# Shaping a helical minibinder against a Nif11 domain protein

The starting design is an 88-residue minibinder that lays its first and second helices against a Nif11 domain-containing protein from Cyanophyceae.

Target sequence, possibly one domain of the protein: MSDATRLTLEEIQSYQELFKDYPEALDALDLINESDGDLIESANLLAAEAGIEISSRKGEDKDVNILDKLAQKCRSVICDDDFMDDLMSGLLTAGVATLTVSGQIPQAVATPVVIYLTKKGVKIWCQSN

Starting binder sequence: SIEKERAKIKYFRDAIEKYEREIPILKEELARAEAVLAAAGGEGPGAGEPRREVRRLQNMITVAESLVKDVRVKLARSQAKLAALLAQ

All structures here are predicted, and each outcome comes from comparing computed interfaces, not from measurement.

Helix 2 of the binder supplies most of the contact. Its N59, T62, V63 and S66 lie along target D21, Y22 and P23. In the middle, binder L67 and V71 cover a largely nonpolar patch at target A97, T100 and V101, while binder D70 hydrogen-bonds to target Y22. Farther along, binder K74, R77 and K81, with K4 and K8 from helix 1, face an acidic patch made of target D80, D82 and D86.

## Target Y22 and the acidic patch

Trial 1 makes the change D70E, lengthening the binder aspartate that rests against target Y22 and hydrogen-bonds to it. The variant ranks worse than the starting design. It cannot be placed reliably on the target, so there are no contacts to explain the drop.

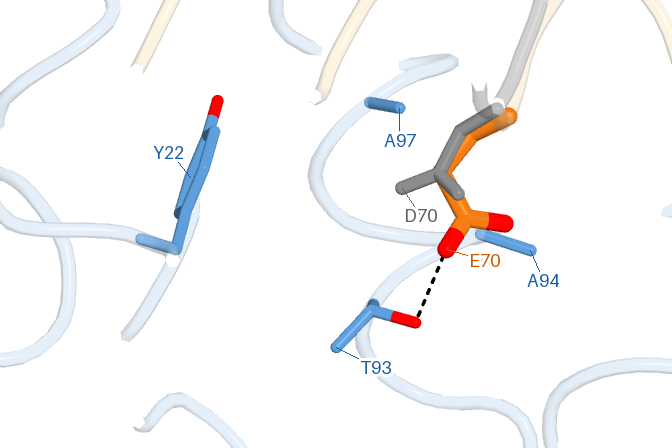
Binder D70E beside target Y22, T93, A94 and A97, with the old side chain in gray, the new one in orange and target residues in blue. Each close-up shows one of several predicted models, with close polar atoms joined by dashes; only those that persist from model to model count as bonds in the text.

Trial 2 tests R77H, at an arginine that forms salt bridges with target D82 and D86. The change is predicted to be neutral and is not kept. Histidine only grazes D82, and binder K74 loses contact with target T98. The arginine's bridges may be dispensable because nearby binder lysines still pair with the same aspartates.

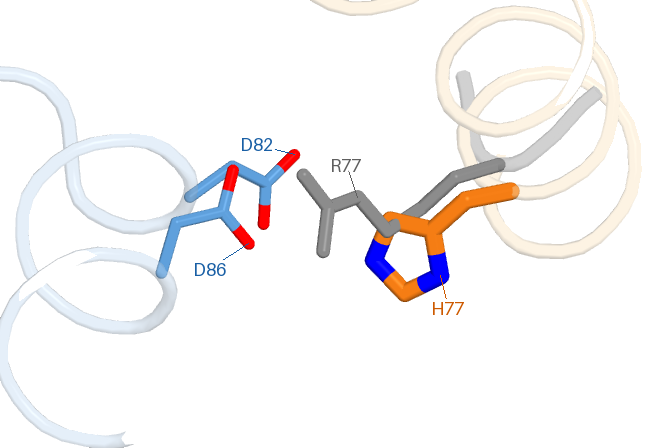
Binder R77H with target D82 and D86.

Trial 3 combines Y19H+N59I+R77Y+S78Y. Binder Y19 brushes target T100 and V101, N59 lies against target P23, and R77 bridges to the acidic patch, where S78 just reaches target D82. The predicted effect is negative. No dependable binding mode emerges, and the cost cannot be assigned to any one change.

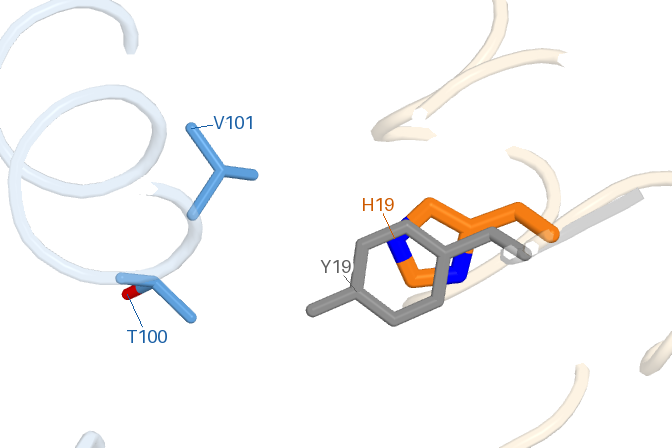
Binder Y19H near target T100 and V101, with the variant overlaid on the earlier design's pose.

Trial 4 introduces K8Y+T62V+D70F+K74H. Binder K8 pairs with target D80 and D82, T62 touches target P23, D70 bonds to target Y22, and K74 engages target D86 and T98. The set is computed to be unfavorable, and its placement is uncertain. Removing so many charged groups at once may leave too few polar contacts to orient the helices.

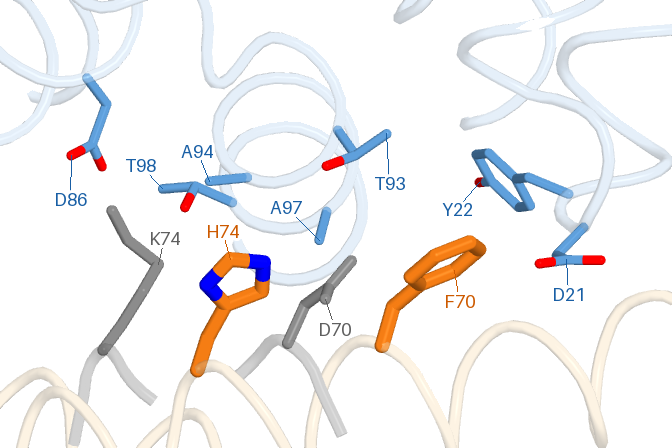
Binder D70F+K74H among target D21, Y22, D86, T93, A94, A97 and T98.

## Helix 2 along target D21 to E24

Trial 5 makes S66V, at a serine that hydrogen-bonds to the backbone of target D21 and sits against Y22. It ranks worse, with no trustworthy pose, so the starting design is still the current lead. Valine has no hydroxyl for that bond, and its branched side chain may fit poorly so near the target loop.

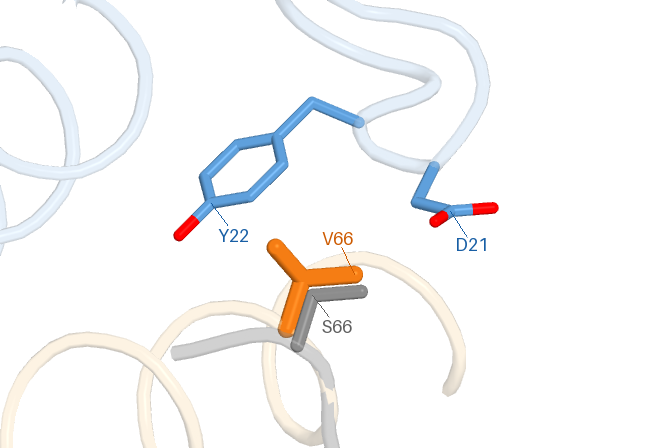
Binder S66V beside target D21 and Y22, with the variant superimposed on the earlier design's pose.

Trial 6 tests V63N, where the valine makes nonpolar contact with target P23. The variant ranks far better and becomes the current lead. N63 hydrogen-bonds to target Q107, binder T62 and S66 settle against target D21, and binder D70 gains a bond to target T93, although binder Y11 and K74 each give up some contact. The amide probably helps by reaching polar partners that valine cannot use, seating helix 2 a little differently.

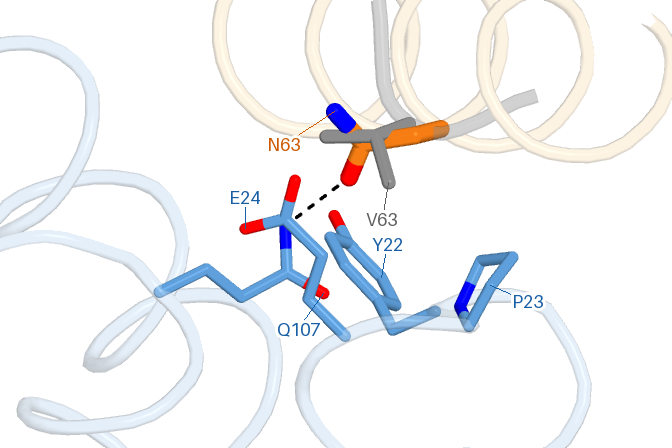
Binder V63N with target Y22, P23, E24 and Q107.

Trial 7 applies D70E to this lead, in which the aspartate bonds to target Y22 and T93. The change is predicted to be deleterious. Glutamate lies against target A94 and A97 without those hydrogen bonds, and binder L67 slips off Y22. In this background, the longer side chain seems to carry its carboxylate out of position.

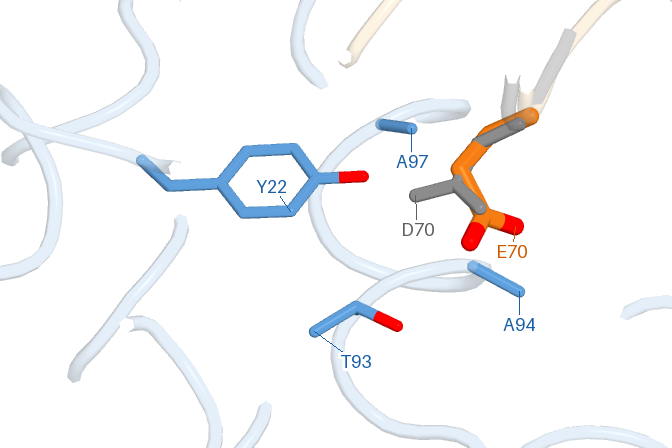
Binder D70E near target Y22, T93, A94 and A97.

Trial 8 brings in K4Y+T62H+N63W+L67Y. Binder K4 pairs with target D80, T62 touches target D21 and P23, N63 bonds to target Q107, and L67 nestles among target Y22, A97 and T100. The predicted effect is strongly negative, and the complex has no well-defined arrangement. Bulky rings may crowd this close-fitting face, though no change is tested alone.

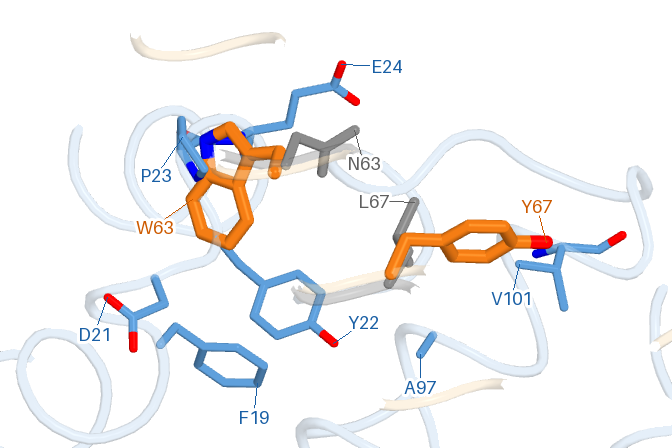
Binder N63W+L67Y, overlaid on the earlier design's pose, with target F19, D21, Y22, P23, E24, A97 and V101.

Trial 9 makes E22Q+E65K+S66A+D70T. Binder E22 and E65 have no lasting contact with the target, whereas S66 bonds to the backbone of target D21 and D70 to target Y22 and T93. This combination ranks worse. A66 stays against the loop but loses the D21 bond, and T70 bonds to Y22 but not T93, while touching target A94 and A97. The missing hydrogen bonds are a plausible cause, though the shift in overall charge could also matter.

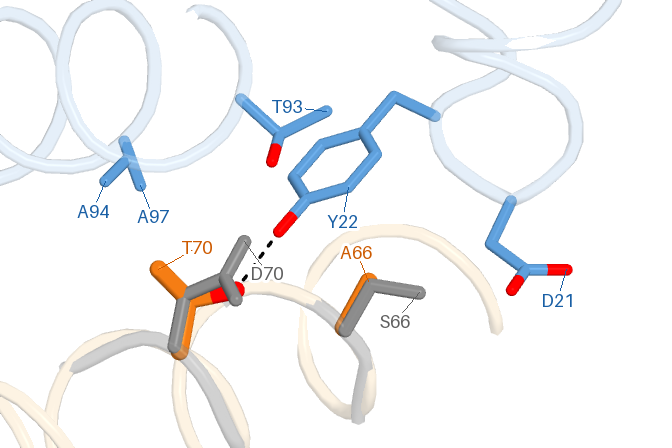
Binder S66A+D70T with target D21, Y22, T93, A94 and A97.

## The central patch and its flanks

Trial 10 tests L67I, reshaping the side chain that contacts target Y22, A97 and T100. The change is computed to be favorable and joins V63N in the current lead. Isoleucine itself keeps only T100, but binder D70 moves snugly against target T93, and binder Y11 contacts target V101 and bonds to the backbone of S102. The benefit may therefore come from how the neighbors settle.

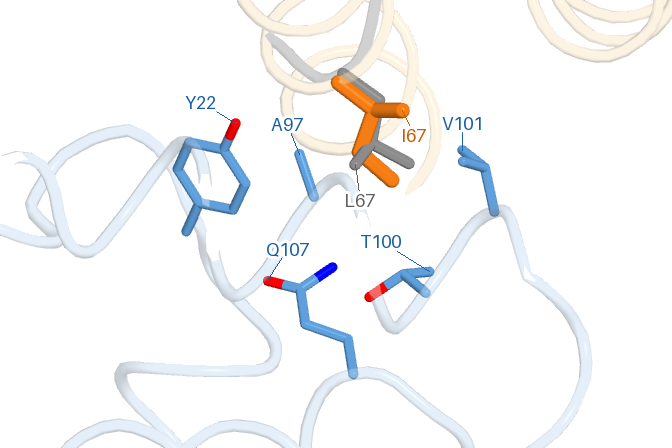
Binder L67I among target Y22, A97, T100, V101 and Q107.

Trial 11 makes K74L, at a lysine that bridges to target D86 and leans on T98. The ranking is essentially unchanged, and the lead keeps its lysine. Leucine only skims target D86, A94 and T98, while binder N63 switches its hydrogen bond from target Q107 to the backbone of E24. As with R77H, an individual link to the acidic patch appears expendable.

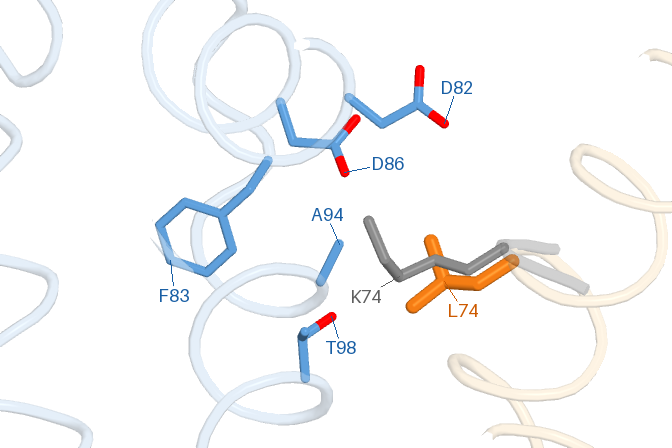
Binder K74L with target D82, F83, D86, A94 and T98.

Trial 12 combines K8N+Y19L+N59H+S66E. Binder K8 bridges to target D80 and D82, Y19 lightly meets target T100 and V101, N59 rests on target P23, and S66 bonds to the target D21 backbone. The variant ranks far worse. E66 puts a negative charge beside D21, N8 forms no salt bridges, and binder N63 loses target Q107. Repulsion and lost charge pairing probably both contribute, but their shares cannot be separated.

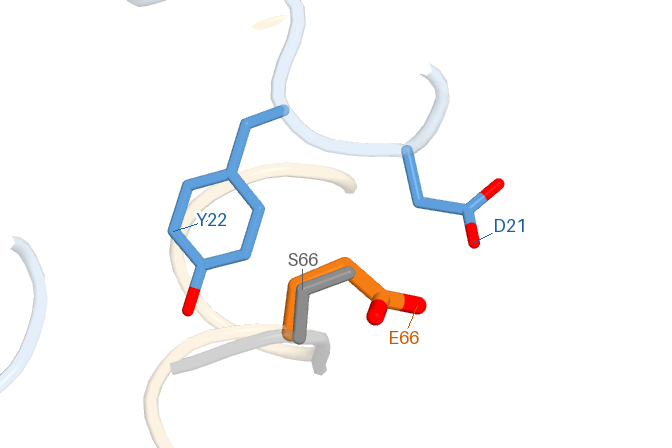
Binder S66E beside target D21 and Y22.

Trial 13 tests Q58R, at a helix 2 position with no persistent target contact. It is predicted to be neutral and is not carried forward. Arginine finds no partner either, which likely explains the indifference.

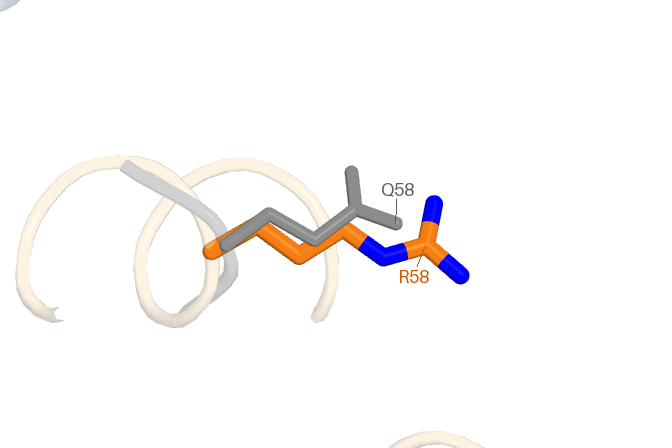
Binder Q58R, with no target residue near enough to draw.

Trial 14 introduces F12Y+S66Y+I67A+R77L. Binder F12 brushes target T98, S66 bonds to target D21 and Y22, I67 rests on target T100, and R77 pairs with target D82 and D86. The set is computed to be highly unfavorable, with no reliable docking. A ring at the snug 66 site and a cavity at 67 could each disturb helix 2, though neither is isolated.

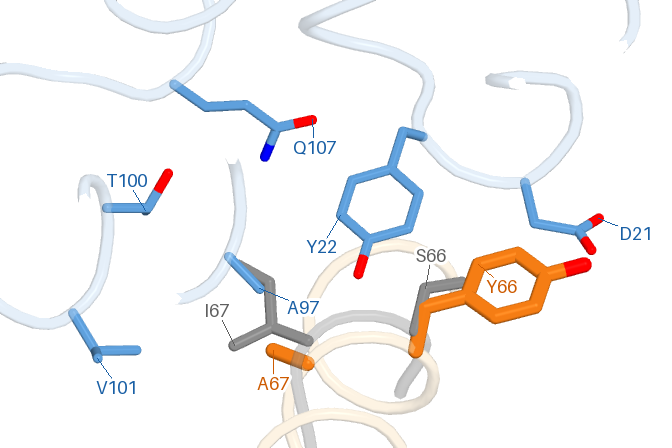
Binder S66Y+I67A, superimposed on the earlier design's pose, with target D21, Y22, A97, T100, V101 and Q107.

## The target helix at T93, A94 and A97

Trial 15 makes F12Y+N63S+D70V+R77Y. Binder F12 just reaches target T98, N63 touches target E24 and bonds to Q107, D70 bonds to target Y22 and T93, and R77 bridges to target D82 and D86. Together these are predicted to be strongly deleterious. S63 bonds to the E24 backbone, V70 has only nonpolar contact with target A94 and A97, Y77 scarcely meets D82, and Y12 has no stable partner. Polar losses that are tolerable separately may add up here.

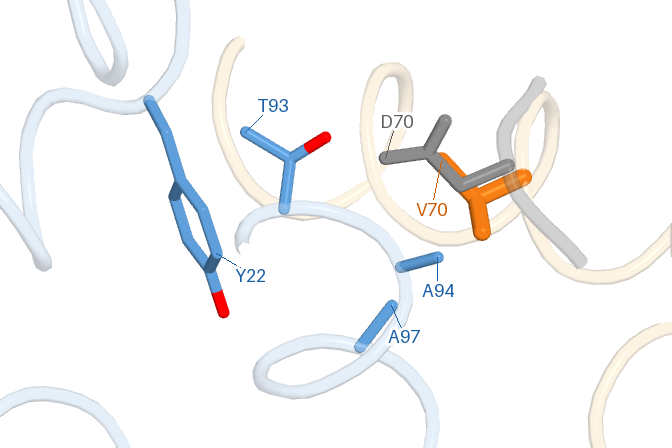
Binder D70V with target Y22, T93, A94 and A97.

Trial 16 tests D70M, replacing the aspartate that bonds to target Y22 and T93 and also touches A94. The variant ranks about level with the current lead, which stays. Methionine spreads across target T93, A94 and A97, and binder N63 again trades target Q107 for the E24 backbone. Packing by a long, flexible chain apparently offsets the lost hydrogen bonds.

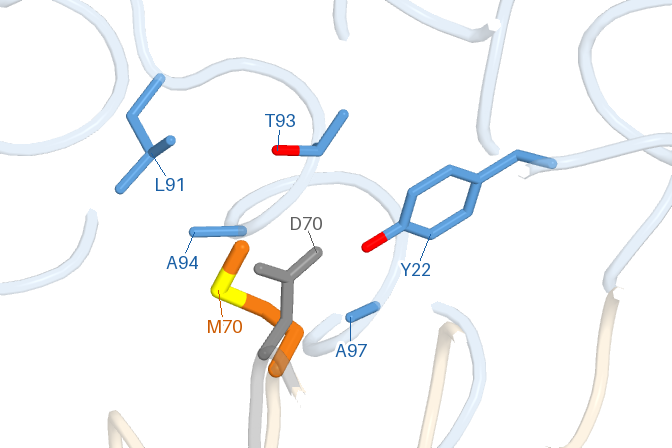
Binder D70M beside target Y22, T93, L91, A94 and A97.

Trial 17 combines Y11G+D70E+K74L+S78P. Binder Y11 lies on target V101 and S102 and bonds to the backbone of T98 and S102. Binder D70 bonds to target Y22 and T93, K74 pairs with target D86, and S78 grazes target D82. The predicted effect is positive, and the whole set enters the current lead.

E70 now keeps the bonds to Y22 and T93 while lying along target T93, A94 and A97, and L74 rests on A94. G11 and P78 make no lasting contact, but binder F12 meets V101 and binder N63 shifts from target Q107 to the E24 backbone. Since D70E alone ranks worse in earlier backgrounds, its new surroundings, which include I67, may be what lets it fit. No single change can take the credit, and the contacts do not explain why glycine and proline, usually poor helix residues, are tolerated.

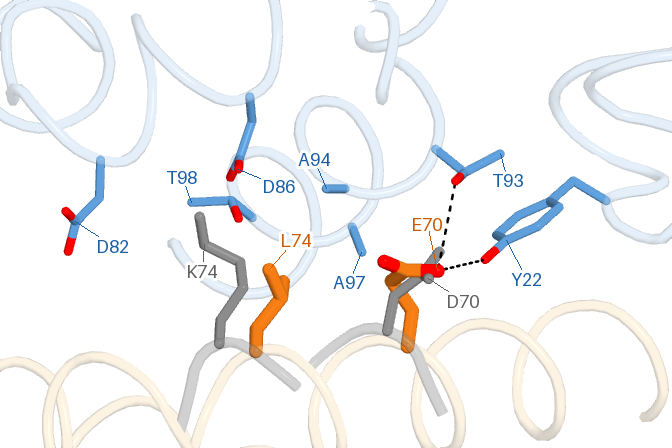
Binder D70E+K74L among target Y22, D82, D86, T93, A94, A97 and T98.

## The whole interface

The best design is that of trial 17, carrying Y11G+V63N+L67I+D70E+K74L+S78P. It ranks far better than the start, and its interface is predicted with confidence.

Final binder sequence: SIEKERAKIKGFRDAIEKYEREIPILKEELARAEAVLAAAGGEGPGAGEPRREVRRLQNMITNAESIVKEVRVLLARPQAKLAALLAQ

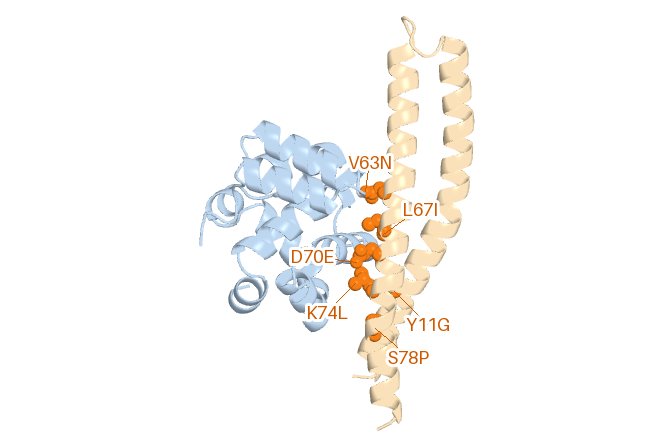
The final complex, with the target in pale blue, the binder in pale orange and side chains that differ from the start as orange spheres.

The predictions favor a binder whose second helix carries the interface through positions 63, 66, 67 and 70. Position 63 does best with asparagine, which can bond to target Q107 or the E24 backbone. Position 66 suits a small serine bonded to the target D21 backbone, and every variant that replaces it ranks worse. At 67, isoleucine is preferred to leucine against the nonpolar patch, with binder F12, A15 and V71 covering target V101. Position 70 depends on context, accepting an acid that reaches target Y22 and T93 or a methionine that lies along the target helix.

Binder K4, K8, R77 and K81 keep positive charge opposite target D80, D82 and D86, although the charge at 74 or 77 can be removed singly at little predicted cost. The predictions argue against valine at 66 and, on the less direct evidence of combined changes, against an acid beside target D21, bulky aromatics at 63, 66, 67 or 70, and the loss of several polar contacts at once.